Mutational analysis of a minibinder designed against CutA

The target was the divalent-cation tolerance protein CutA from Sphingomonadaceae.

Target sequence: MSDIALLQTTFGTAEEAEAVARVLVEEGLAACVNVMASCTSIFHWKDAVQTEVETPVLFKTSMARALALRDRLIELHSYDLPMIELWPAAATEDGARWIEETLAR

Starting minibinder sequence: SKRERLRRVIRMMRILIRVLRNAESGKRKIKNPKALIRLGRAILRLFRNLGIDDSDMSREERRVVREFLRAFREFLRRERRRRR

All structures and binding outcomes described here were computational predictions, not measurements.

The first variant, R28Q+D53P, was predicted to bind better than the starting design and became the current lead. In the binder's loop, R28 had only rested against target T13, whereas Q28 kept that contact and hydrogen bonded to target T13 and E16. Nearby, binder I30 and the backbone of K31 engaged target S78, which binder A35 released. Position 53 had no stable target contact before or after, so the glutamine was the likelier contributor, although neither mutation was tested alone.

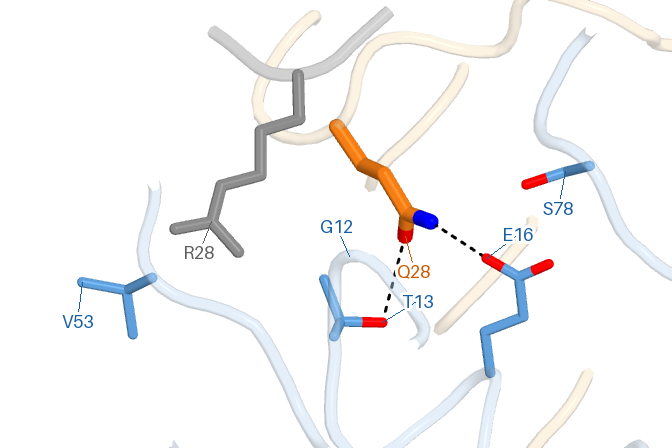
Binder mutation R28Q near target T13, E16 and S78, with the old side chain in gray, the new one in orange and target residues in blue. These views use one predicted model apiece and draw its polar contacts as dashes; the discussion ignores those that don't recur across predictions.

M12I left predicted affinity essentially unchanged and was not retained. In the binder's first helix, methionine had lain across target R22, V23 and E26. The shorter isoleucine reached R22 and V23 but not E26, suggesting that this last contact was dispensable.

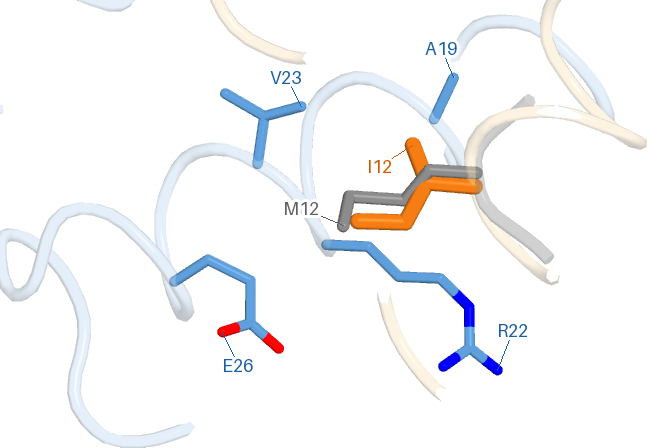
M12I beside target A19, R22, V23 and E26.

With L39Y, the modelled interface deteriorated sharply. L39, in the binder's second helix, had nestled among target A19, V20, V23 and L76, and the tyrosine variant could not be placed reliably on the target. This hydrophobic patch probably had too little room for a large ring.

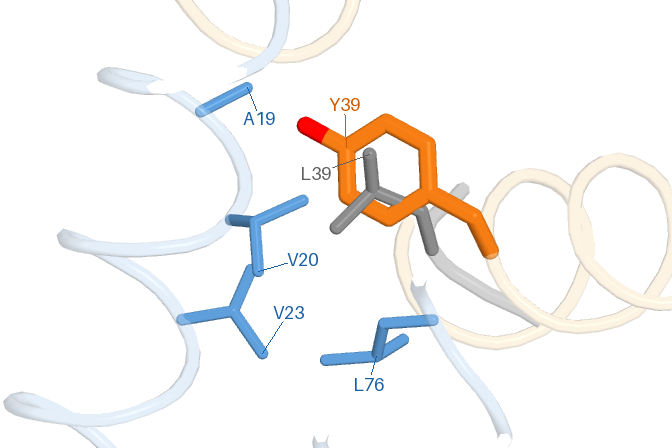
L39Y with target A19, V20, V23 and L76.

L39F was predicted to bind far worse than the current lead, and its binding mode was also uncertain. Because phenylalanine lacks the hydroxyl of tyrosine, the shared outcome pointed to aromatic size and shape more than to polarity. Leucine was kept.

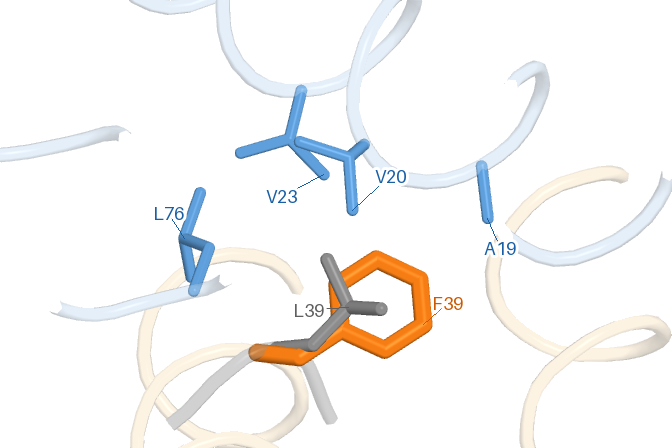
L39F with target A19, V20, V23 and L76.

R11Q made no appreciable difference to the modelled interaction and was set aside. In the binder's first helix, R11 had formed a salt bridge with target E18 while lying against the positively charged target R22. Glutamine still touched R22 but removed both the attraction and the repulsion, which may have roughly cancelled.

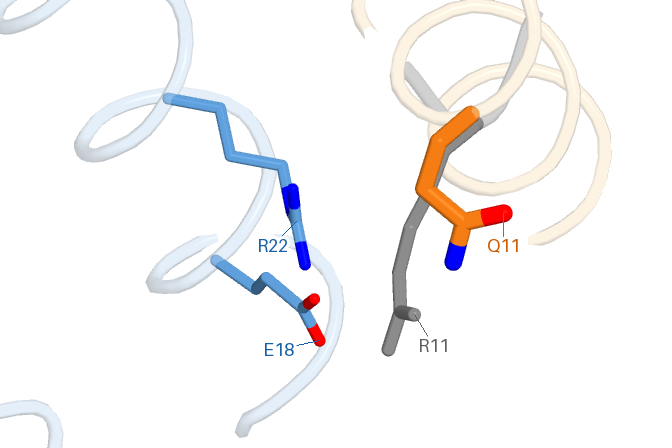
R11Q next to target E18 and R22.

The R11A+L50A variant was predicted to bind about as well as the current lead, which stayed in place. Binder A11 lost the bridge to target E18 and only grazed target R22, which binder I15 now contacted. Position 50, in the second helix, made no lasting target contact with either side chain. Neither original residue appeared essential.

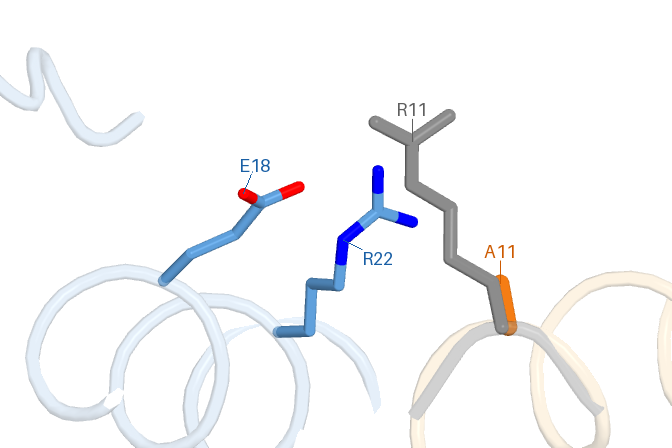
R11A next to target E18 and R22.

Predicted affinity held steady with I43T, and the mutation was not carried forward. The smaller, more polar threonine in the binder's second helix largely gave up the packing of isoleucine against target V23. Binder A42 gained contact with V23, possibly making up the difference.

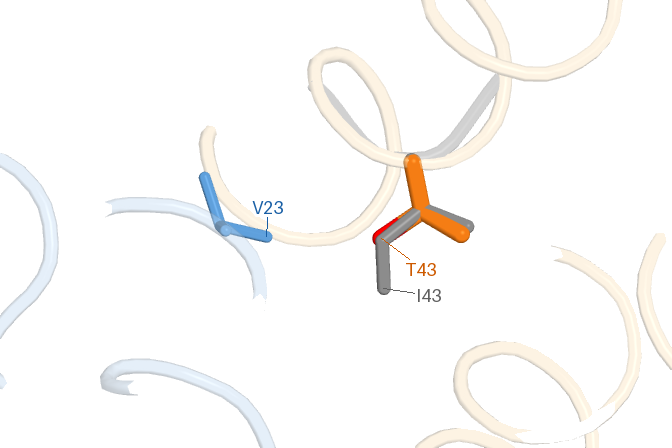
I43T and target V23.

Q28N+R45M weakened the modelled interaction. Asparagine, one methylene shorter than glutamine, lost the hydrogen bonds from the binder's loop to target T13 and E16. In the second helix, methionine removed a salt bridge with target E27, along with a close approach to the like charge of target R72. Insufficient reach at position 28 was a plausible cause, but the two effects could not be separated.

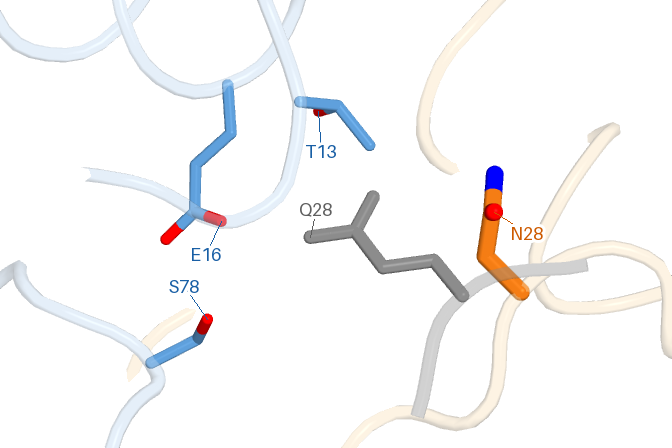
Q28N near target T13, E16 and S78.

For K31T+A35K, predicted binding was comparable to that of the current lead, and neither mutation was adopted. From the binder's second helix, K35 hydrogen bonded to the target backbone at I74, H77 and Y79, and binder N32 gained a hydrogen bond to target D80. However, the binder's loop lost the backbone bond from position 31 to target S78, the packing of I30 and the hydrogen bonds of Q28. One polar network seemed to have been traded for another of similar value.

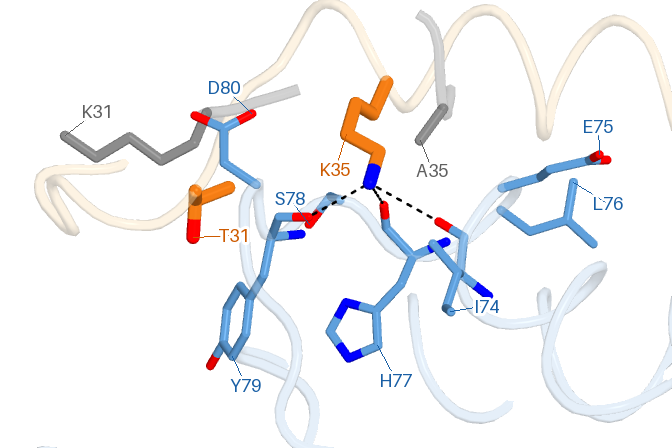
K31T+A35K alongside target residues I74 to D80.

R11L+I15R neither strengthened nor weakened the modelled interaction noticeably, leaving the current lead as it was. Within the binder's first helix, the salt bridge to target E18 passed from position 11 to R15, which also preserved the packing against target E15, E18 and A19. L11 stayed against target R22, while binder R45 lost its bridge to target E27. The aliphatic stem of arginine may have stood in for isoleucine.

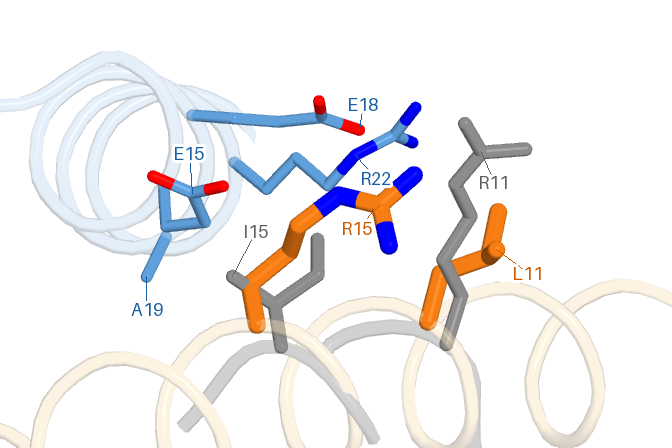
R11L+I15R facing target E15, E18, A19 and R22.

Predicted affinity decreased greatly with V19R+L46R. Binder V19 in the first helix had contacted target E15, and binder L46 in the second had contacted target E26. Although those acidic neighbours might seem to suit arginine, no dependable bound arrangement emerged. At least one position probably needed a more compact, nonpolar side chain.

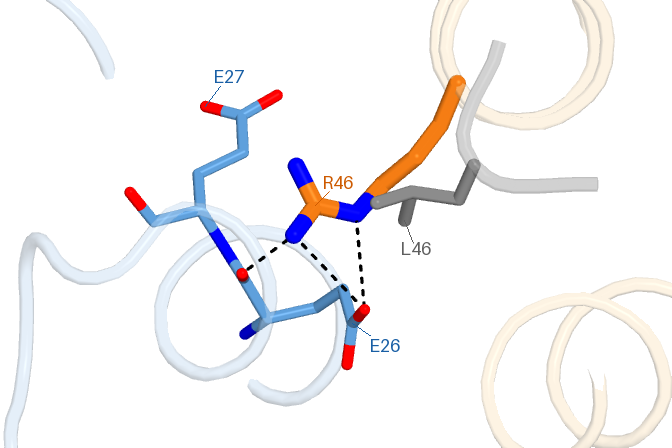
L46R near target E26 and E27.

The I30A variant was predicted to bind worse. Trimming this binder loop residue removed its contact with target S78, and binder Q28 also lost its hydrogen bond to target T13. Isoleucine may therefore have both covered the target surface and held the loop in position.

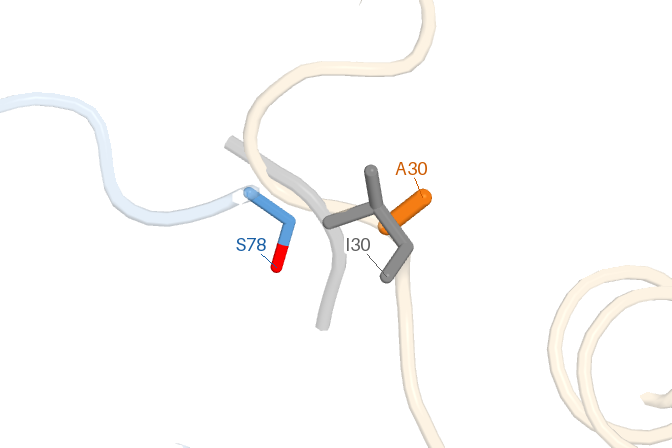
I30A and target S78.

Q28I made the modelled interaction much weaker. The isoleucine side chain could not hydrogen bond to target T13 or E16 and merely brushed T13, and the backbone bond between binder K31 and target S78 disappeared as well. This single mutation supported the inference that glutamine helped anchor the loop.

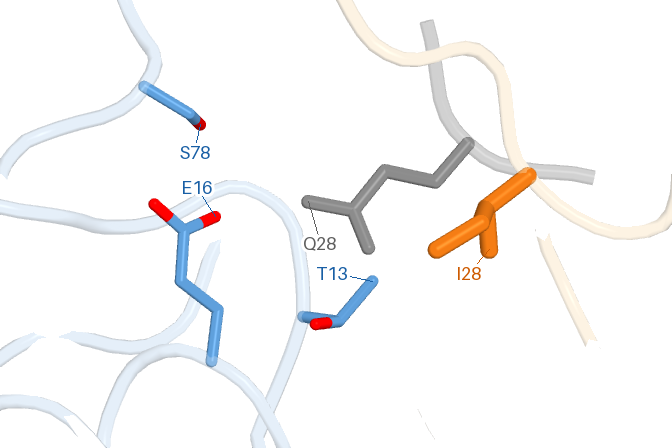
Q28I near target T13, E16 and S78.

A42F caused a large decrease in predicted affinity. In the binder's second helix, alanine had made only glancing contact with target V23, E27 and R72. Phenylalanine pressed against target V23, E26 and E27, but binder L39 lost target A19, binder I43 lost target V23, and binder R45 lost its salt bridge. The ring appeared to act as a wedge, gaining contacts at its neighbours' expense.

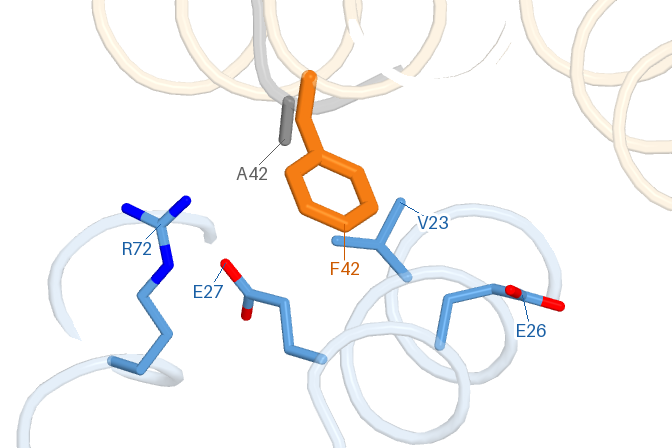
A42F among target V23, E26, E27 and R72.

With I15V, the modelled interface was about as good as before, and the current lead was kept. Despite its smaller size, valine in the binder's first helix still reached target E15, E18 and A19. The bridge from binder R45 to target E27 was again lost without an evident penalty, suggesting that it contributed little.

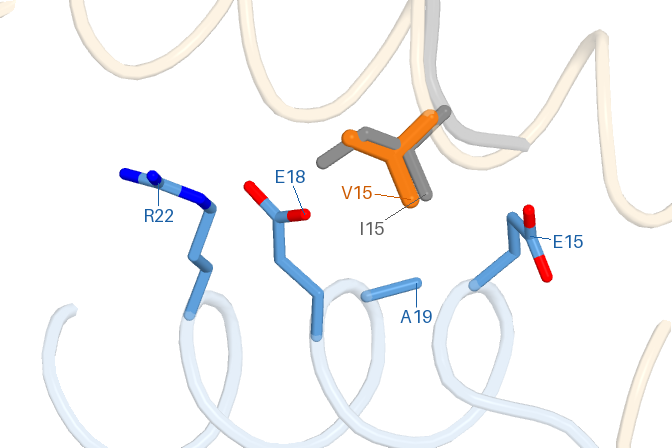
I15V facing target E15, E18, A19 and R22.

The modelled interface deteriorated with R38V. From the binder's second helix, arginine had lain along target E75 and hydrogen bonded to its backbone, whereas valine touched target L76 instead. Backbone carbonyls near the end of a helix are often free to accept hydrogen bonds, which may explain why a long donor suited this site.

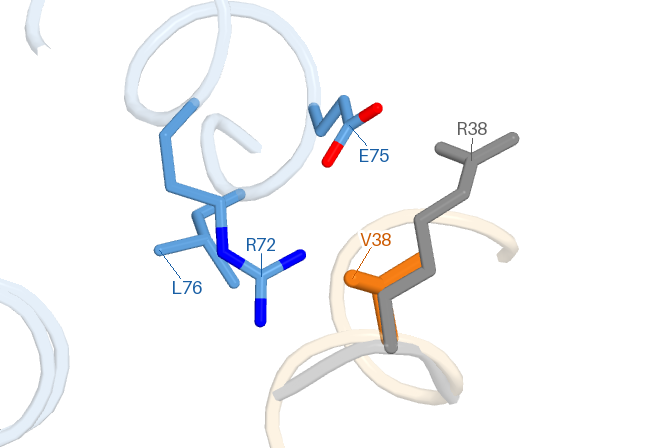
R38V beside target R72, E75 and L76.

I15L increased predicted affinity, and this variant became the current lead. Leucine contacted target E15, E18 and A19 just as isoleucine had, and binder K31 gained a contact with target Y79. That contact had also appeared in neutral variants, so the contacts did not explain the gain. Branching farther from the backbone may simply have given a closer fit.

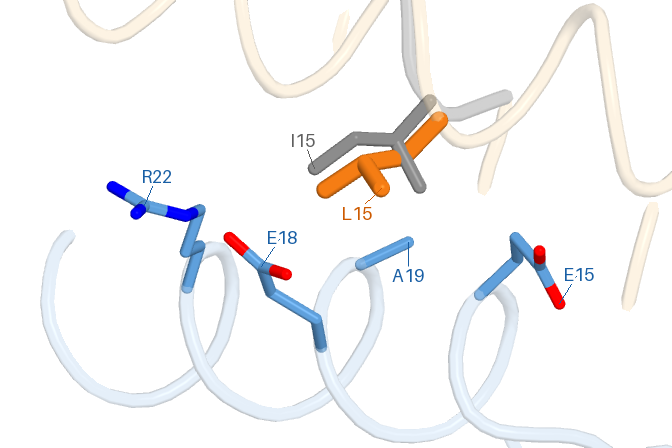
I15L facing target E15, E18, A19 and R22.

V19G was predicted to bind far worse than the current lead. Glycine abolished the packing of the binder's first helix against target E15 and E16 at this position. In the adjoining loop, binder Q28 lost its hydrogen bonds and I30 lost target S78. The missing side chain, perhaps together with the low helix propensity of glycine, seemed to loosen the whole region.

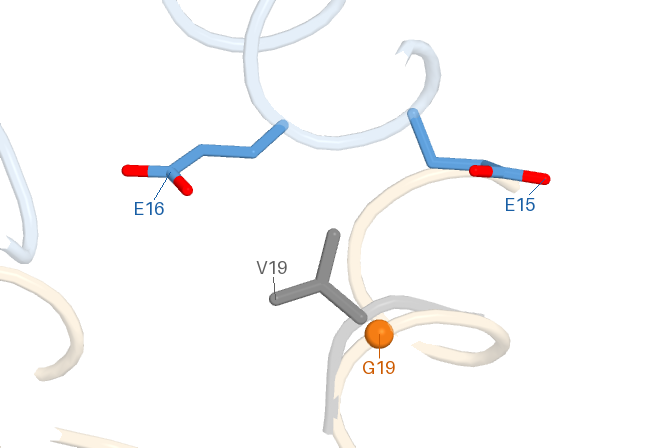
V19G near target E15 and E16.

With L15F, the modelled interaction became much weaker. The ring contacted target E15, E16 and A19 but no longer E18. Along the same binder helix, R8 lost its salt bridge to target E26 and approached the like charge of target R22, while M12 lost target V23. Since valine, isoleucine, leucine and flexible arginine had all been accommodated here, the rigid ring probably displaced the helix.

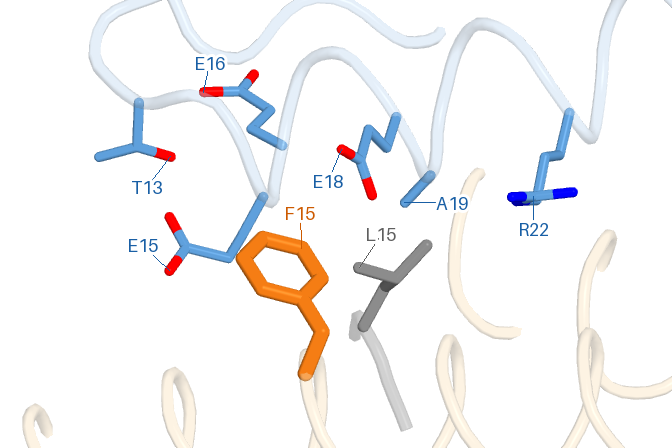
L15F with target E15, E16, E18, A19 and R22.

The best design overall carried I15L+R28Q+D53P. It was predicted to bind far better than the starting design, and its interface was modelled with confidence.

Final sequence: SKRERLRRVIRMMRLLIRVLRNAESGKQKIKNPKALIRLGRAILRLFRNLGIPDSDMSREERRVVREFLRAFREFLRRERRRRR

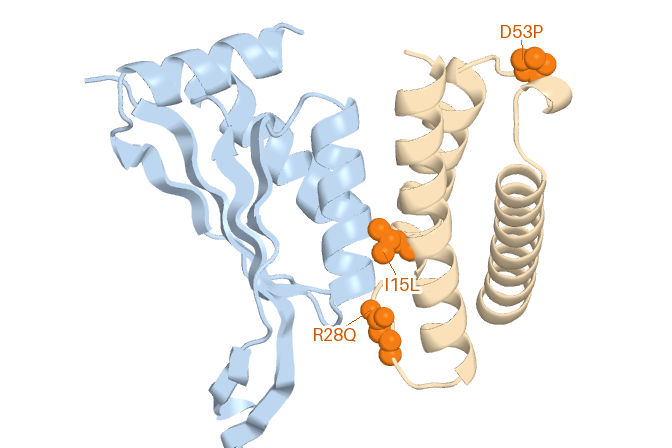
The final complex, with the target in pale blue, the binder in pale orange and side chains that differ from the start as orange spheres.

Taken together, the predictions favored a binder that met target A19, V20, V23 and L76 with aliphatic side chains, notably leucine at binder positions 39 and 15, supported by a compact valine at 19 and a small residue at 42. Around this core they favored hydrogen bond donors with enough reach, namely glutamine at 28 for target T13 and E16 and arginine at 38 for the backbone of target E75. They also favored a loop held against target S78 by I30 and by backbone hydrogen bonds. Binder positions 11, 12 and 43 tolerated the substitutions tried, and the salt bridges to target E18 and E27 appeared optional. The predictions disfavored aromatic rings at 15, 39 and 42, side chain truncation at 19, 30 and 38, a nonpolar residue at 28, and arginines introduced together at 19 and 46.